Client: My target is a phage tail assembly protein from Pseudomonadota: MSMTAKNDLKPKTDKPSVDLEVPLNTPSGVVNTITFRRGKAKDMMAAQRIESDPARRELVLMTMLAEEKLTPEDLEELDLADLAEVQAAFQSLFLRSTRQRDAVGSEGAAG

My starting nanobody is: EVQLLESGGGEVQPGGSLRLSCAASGFTVSDYIMSWYRQAPGKQREWVSHISMRGSTYYAESVKGRFTISRDNAKNTLYLQMSSLRAEDTAVYYCARRIGIFLGGADVWGQGTLVTVKP

In silico complex, binder last:
């Protein structure tokens, strides 16, 4: 396409980002946007060691991948509609690495 | 009661296009994260795309640039526009609702619609 002079410049939209309808007040300041970086295996392993409860572990991982300085407690204060948006963005990071796995069952879709 | 019904599947040639629909009842699609998944024969079900409550869209790398998720809130219907179809896109496609909160319950799933890409 277009101005190939910038063809090596990937759009910065590679990082999922959510503008909050209800900004978060944190000790570090007001957060209006949450932006996620790509995760690494070490981030997941660290989150597992910090929090054993699966529900809270997701919050911990979100804070580790967020570029903004946030705590799990900050995320607990999110408006529910904002949380839903944040979850959609966050989950896309894990699903972007779609890989076919060997499937043992040849059951096929019966339904 | 909450139900999802997919339609629009069929046979198509490589390079072709197809639009899948998912009619929702019992809830408003824009109140949830809505997703498309697919399952090829002998493979595990895999995520294809989802759309957030505000309309932000996300795609698996394998379909990015070729598929477009959208919704029509007036018709309470989710769509998947598929283009540049390949044999590897052959699968049963499922529409799913996610509750989108920490305590998220099981997603509601449709029964699926078959897409076959063949020469």
């Amino acid at each position: 396409m277009s101005m190939t002079a910038k063809n090596d410049l990937k759009p910065k939209t590679d990082k999922p980002s959510v503008d909050l309808e209800v900004p978060l007040n944190t000790p570090s300041g007001v957060v209006n946007t949450i932006t996620f970086r790509r995760g690494k295996a070490k981030d997941m392993m660290a989150a597992q060691r910090i929090e054993s409860d699966p529900a809270r572990r997701e919050l911990v991982l979100m804070t580790m991948l967020a570029e903004e300085k946030l705590t799990p407690e900050d995320l607990e204060e999110l408006d529910l509609a904002d949380l839903a948006e944040v979850q959609a963005a966050f989950q896309s990071l894990f699903l972007r690495s779609t890989r076919q796995r060997d499937a043992v069952g040849s059951e096929g879709a019966a339904g | 009661e909450v139900q999802l019904l997919e339609s629009g599947g069929g046979e198509v040639q490589p390079g072709g296009s197809l639009r899948l629909s998912c009619a929702a009842s019992g809830f408003t699609v824009s109140d949830y994260i809505m997703s498309w998944y697919r399952q090829a024969p002998g493979k595990q079900r895999e995520w294809v795309s989802h759309i957030s409550m505000r309309g932000s869209t996300y795609y698996a790398e394998s379909v990015k640039g070729r598929f477009t998720i959208s919704r029509d809130n007036a018709k309470n219907t989710l769509y998947l526009q598929m283009s540049s179809l390949r044999a590897e896109d052959t699968a049963v496609y499922y529409c799913a609702r996610r509750i989108g909160i920490f305590l998220g319950g099981a997603d509601v799933w449709g029964q699926g619609t078959l897409v076959t890409v063949k020469p």

How does it sit on the target?

Consultant: It has no reliable placement. All structures and outcomes here come from computation, not laboratory measurement. Numbering is sequential along each chain rather than by an antibody scheme.

Client: What does p.His50Thr do in the binder's CDR2?

Consultant: His50 has no assignable contacts, and the predicted effect is negative. The threonine design also lacks a dependable pose, so contacts cannot explain the difference. The starting design remains the parent sequence, the best so far on which substitutions are made.

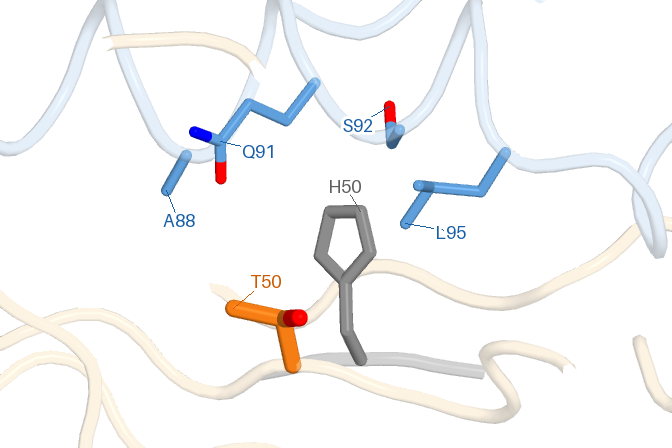
p.His50Thr is shown with the old side chain gray, the new one orange, and target Ala88, Gln91, Ser92 and Leu95 blue. Here and below, any dashes link polar atoms that lie close in one sampled model; the text goes by what most predictions agree on, which may be fewer bonds.

Client: And p.Gly105Lys in CDR3, where the glycine's partners are equally uncertain?

Consultant: The modelled interface improves greatly, and this becomes the parent sequence. The binder now has a defined pose, although Lys105 only grazes target Asp102. Charge attraction may help, but so faint a contact hardly explains the gain.

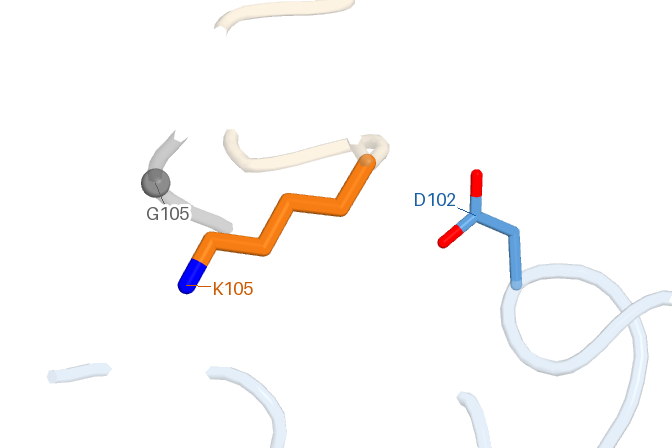
p.Gly105Lys appears with target Asp102, the old binder overlaid on the new pose.

Client: Ser52 in CDR2 hydrogen-bonds to target Glu85. What about p.Ser52Leu?

Consultant: The predicted effect is strongly negative, with no trustworthy placement. Leucine lacks the hydroxyl for that bond and probably crowds the target helix.

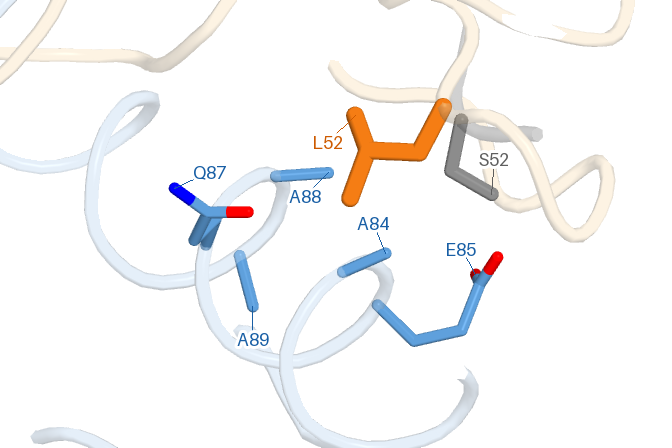
p.Ser52Leu is overlaid on the earlier pose, with target Ala84, Glu85 and Ala88.

Client: What if p.His50Trp and p.Ile101Tyr come together?

Consultant: Binder His50 bonds to the backbone of target Ala88 and rests against Ala88, Gln91 and Ser92, while Ile101 in CDR3 skims target Glu58 and Gln87. With both replaced, the modelled interface deteriorates sharply. No clear pose survives. The larger rings may not fit, but neither can be blamed separately.

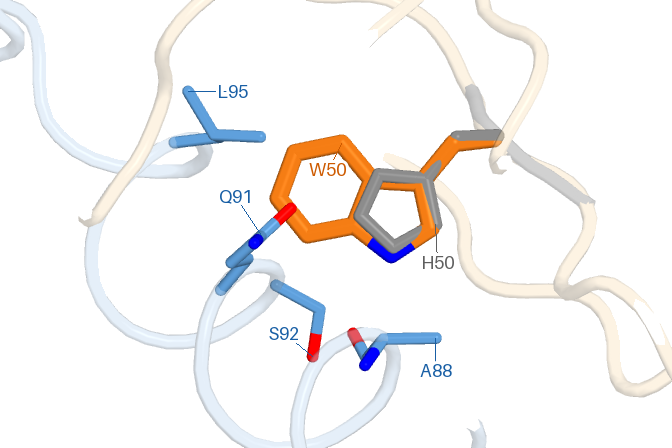
p.His50Trp is overlaid on the earlier pose, with target Ala88, Gln91 and Ser92.

Client: How about p.Ile101Leu with p.Lys105Tyr, replacing the light contacts to target Glu58, Gln87 and Asp102?

Consultant: The predicted effect is positive, and both enter the parent sequence. Leu101 brushes target Glu58, Leu83 and Gln87, and Tyr105 brushes target Arg101 and Asp102. Hydrogen bonds appear elsewhere: binder Tyr37 to target Asp102, and the backbones of binder Phe102 and Gly104 to target Gln87 and Arg101, respectively. Together, the substitutions may seat CDR3 better.

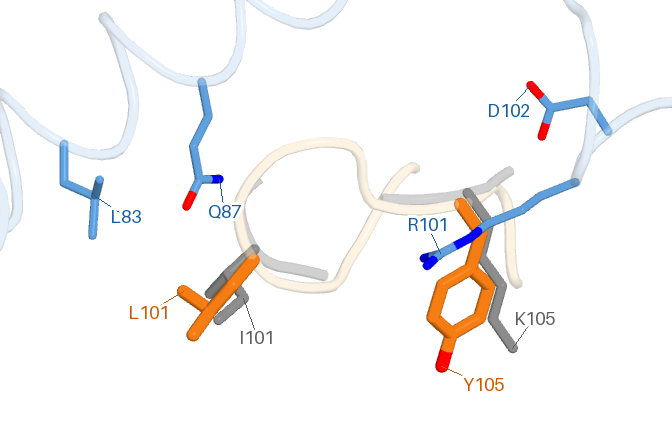
p.Ile101Leu and p.Lys105Tyr appear with target Leu83, Gln87, Arg101 and Asp102.

Client: Ser56 in CDR2 just reaches target Glu85. What happens with p.Ser56Lys?

Consultant: The predicted effect is about neutral, so serine stays. Lysine hydrogen-bonds to the backbone of target Ser17, but restraining its flexible chain may offset the benefit.

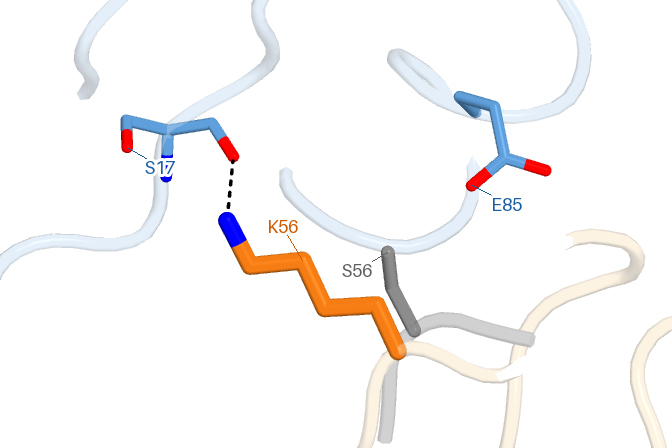
p.Ser56Lys is drawn with target Ser17 and Glu85.

Client: And p.Tyr105Ile, where the tyrosine grazes target Arg101 and Asp102?

Consultant: The modelled interface deteriorates severely, leaving the placement uncertain. Those slight contacts do not explain it; perhaps isoleucine's branching near the backbone disturbs the loop.

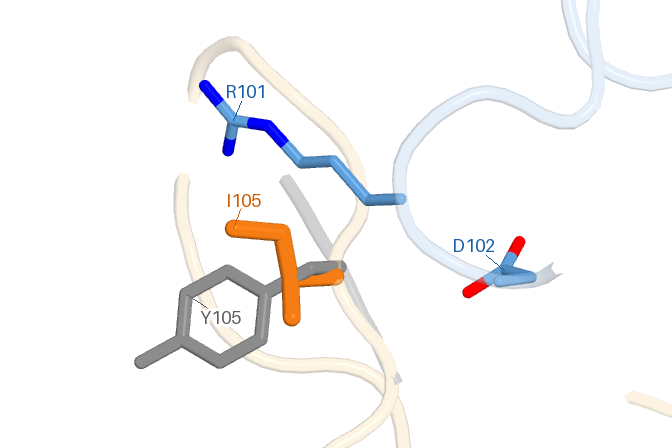
p.Tyr105Ile is overlaid on the earlier pose, with target Arg101 and Asp102.

Client: The backbone of binder Gly104 bonds to target Arg101. What does p.Gly104Asp do?

Consultant: Its predicted effect is strongly negative, and no reliable pose emerges. Although aspartate can pair with arginine, this part of CDR3 probably needs glycine's small size or backbone freedom.

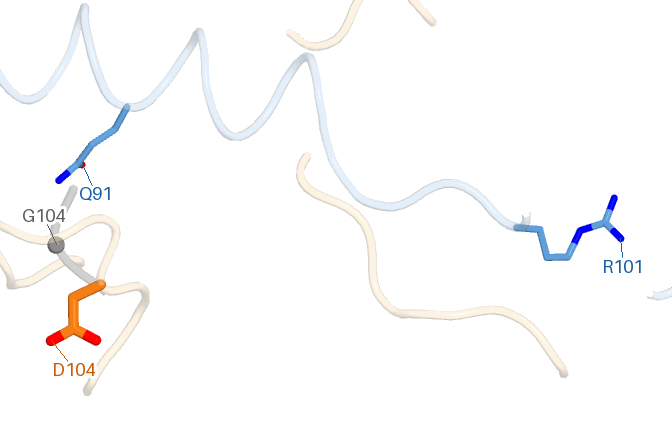
p.Gly104Asp appears with target Gln91 and Arg101.

Client: What about p.Phe102His in CDR3?

Consultant: Phe102 lies against target Glu58, Leu59 and Met62, with backbone bonds to target Gln87 and Gln91. Histidine makes the modelled interface deteriorate greatly. The binder has no settled position, plausibly because a smaller, polar ring suits the leucine and methionine surface poorly.

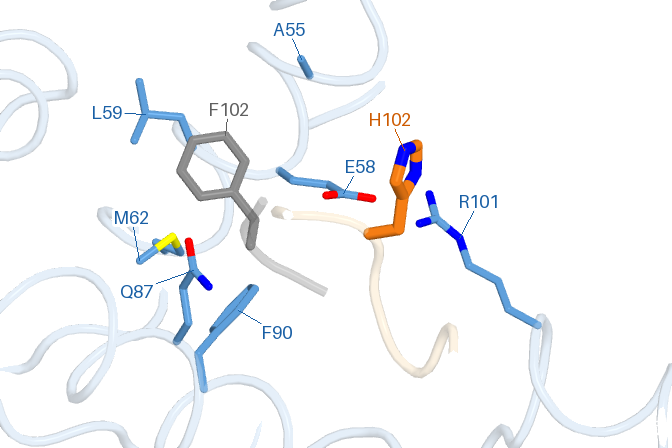
p.Phe102His is overlaid on the earlier pose, with target Glu58, Leu59 and Met62.

Client: Met53 in CDR2 rests on target Ala84. How does p.Met53Pro fare?

Consultant: The modelled interface improves, and proline joins the parent sequence. It meets the same alanine, so the gain may come from stiffening CDR2 in a suitable shape.

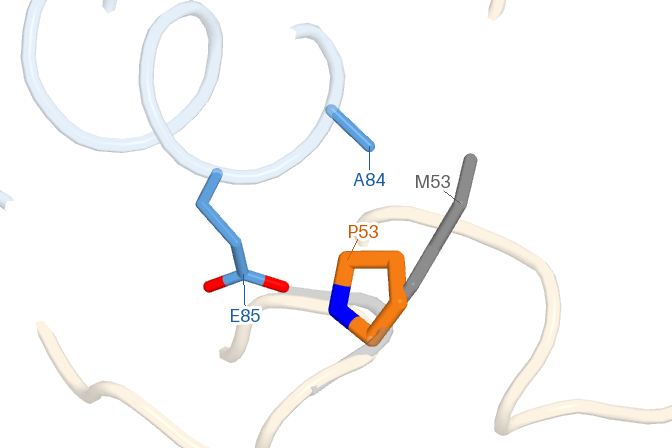
p.Met53Pro is drawn with target Ala84 and Glu85.

Client: Binder Phe102 now contacts target Ala55 alongside its earlier partners. What about p.Phe102Val?

Consultant: The predicted effect is strongly negative. The pose moves, and valine only skims target Glu58, Gln91 and Ser106. Binder Tyr37 loses its bond to target Asp102, and binder Arg98 leaves target Leu95. Separating the like charges of binder Glu61 and target Asp14 does not compensate. Taken with histidine, this suggests the site needs both bulk and hydrophobicity.

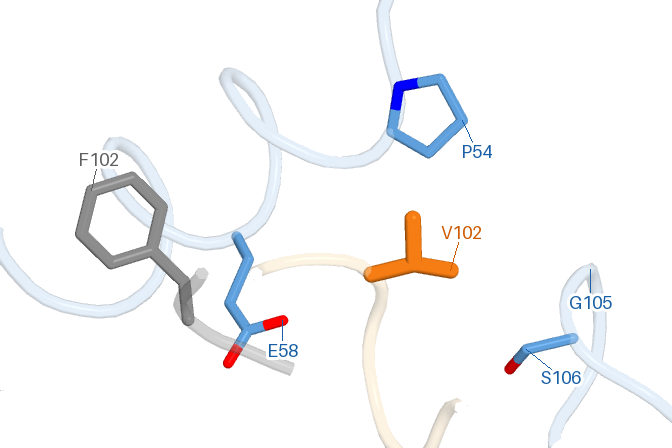
p.Phe102Val appears with target Pro54, Glu58 and Ser106, the old binder overlaid on the new pose.

Client: And p.Pro53Arg, at the contact with target Ala84?

Consultant: Here the modelled interface deteriorates sharply, and the design cannot be placed reliably. Arginine gives up proline's rigidity and brings charge where both methionine and proline offer nonpolar contact; either could matter.

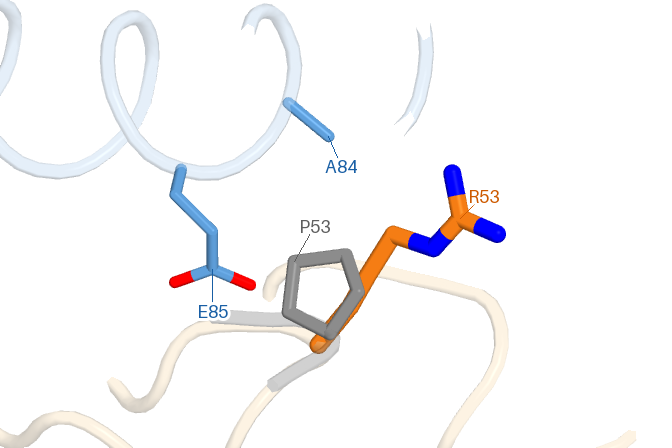
p.Pro53Arg is shown with target Ala84 and Glu85.

Client: What about p.Ser52Thr with p.Leu101Ile?

Consultant: Binder Ser52 bonds to target Glu85, and Leu101 lightly meets target Glu58, Leu83 and Gln87. The pair has a large negative predicted effect, with no convincing pose. Isoleucine at 101 is compatible with a defined pose in an earlier parent sequence, which casts suspicion on threonine's extra methyl, but this design does not isolate it.

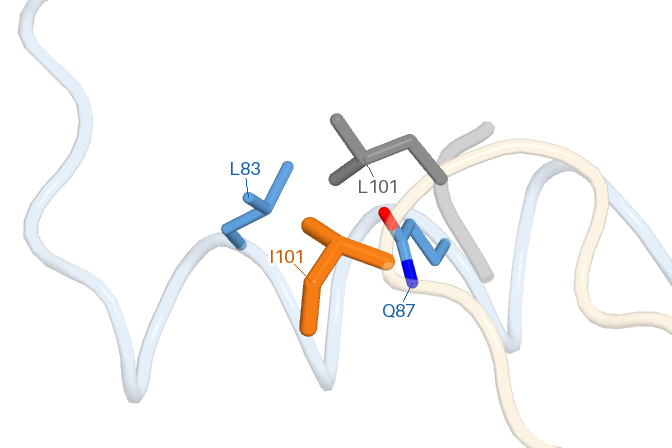
p.Leu101Ile is overlaid on the earlier pose, with target Leu83 and Gln87.

Client: And p.Tyr58Arg with p.Leu101Phe?

Consultant: Tyr58 in CDR2 covers target Pro16, Ala88, Ala89 and Ser92, while Leu101 has those same light contacts. The modelled interface deteriorates greatly, and the placement becomes unclear. Losing the tyrosine's flat packing face, crowding at 101, or both could be responsible.

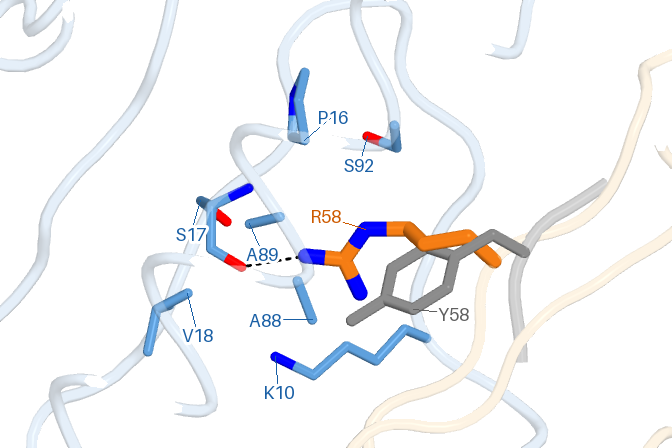
p.Tyr58Arg appears with target Pro16, Ala88, Ala89 and Ser92.

Client: What does p.Tyr105Met do at the glancing contact with target Arg101 and Asp102?

Consultant: The predicted effect is strongly negative. Methionine finds no lasting partner, and the binder shifts. Its Phe102 gains contact with target Pro54, but its Tyr37 and Arg98 lose their bonds to target Asp102, and Arg98 leaves target Leu95. Since lysine and tyrosine support the pose, position 105 may favor a long side chain with a polar tip.

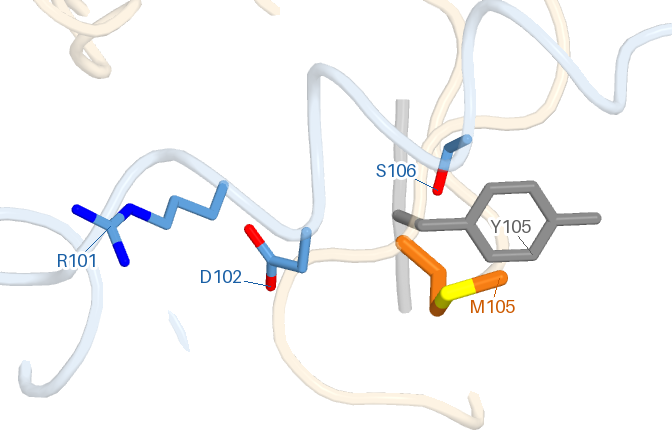
p.Tyr105Met is drawn with target Arg101, Asp102 and Ser106.

Client: With Pro53 present, the backbone of binder Gly104 bonds to target Arg99 and Arg101. How does p.Gly104Asp fare in this setting?

Consultant: The modelled interface again deteriorates severely. The pose changes, and aspartate holds no consistent contact. Binder Leu101 settles against target Leu83, but binder Ile33, Tyr37 and Arg98 lose their respective interactions with target Gln87, Asp102 and Leu95. This again suggests that the loop's shape depends on glycine.

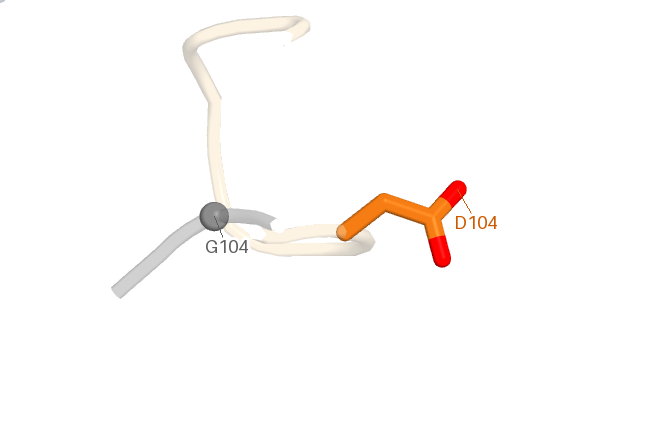
p.Gly104Asp is shown with the old binder overlaid on the new pose and no target residue near enough to draw.

Client: Which design comes out best overall?

Consultant: The one carrying p.Met53Pro, p.Ile101Leu and p.Gly105Tyr relative to the start. Its modelled interface is greatly improved and confidently placed. Its sequence is: EVQLLESGGGEVQPGGSLRLSCAASGFTVSDYIMSWYRQAPGKQREWVSHISPRGSTYYAESVKGRFTISRDNAKNTLYLQMSSLRAEDTAVYYCARRIGLFLGYADVWGQGTLVTVKP

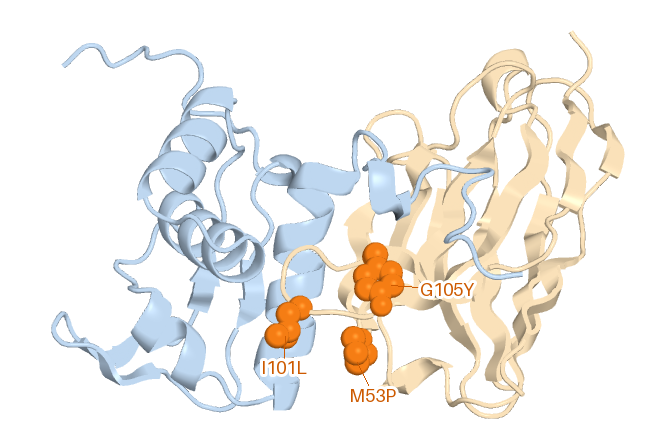
The whole complex shows the target in pale blue, the binder in pale orange, and side chains that differ from the start as orange spheres.

Client: So what does this target want from a binder?

Consultant: The predictions favor a close fit along the target helix from Asp82 to Leu95. In CDR2, that means hydrogen bonding from His50 and a small Ser52, a rigid Pro53 and an aromatic Tyr58, with Arg54 forming salt bridges to target Glu21 and Asp82.

In CDR3, they favor a large hydrophobic ring at 102 against target Leu59 and Met62, Leu103 against target Phe90 and Phe94, glycine at 104, and the pairing of Leu101 with Tyr105. Binder Tyr37 and Arg98 hold target Asp102, and framework Trp47 covers target Ser92, Leu95 and Arg96. These three, like Arg54 and Leu103, are never substituted, so their roles rest on modelled contacts alone.

The predictions disfavor extra bulk at binder position 52, arginine at 53, smaller or polar residues at 102, aspartate at 104, and isoleucine or methionine at 105, despite how little that position touches the target.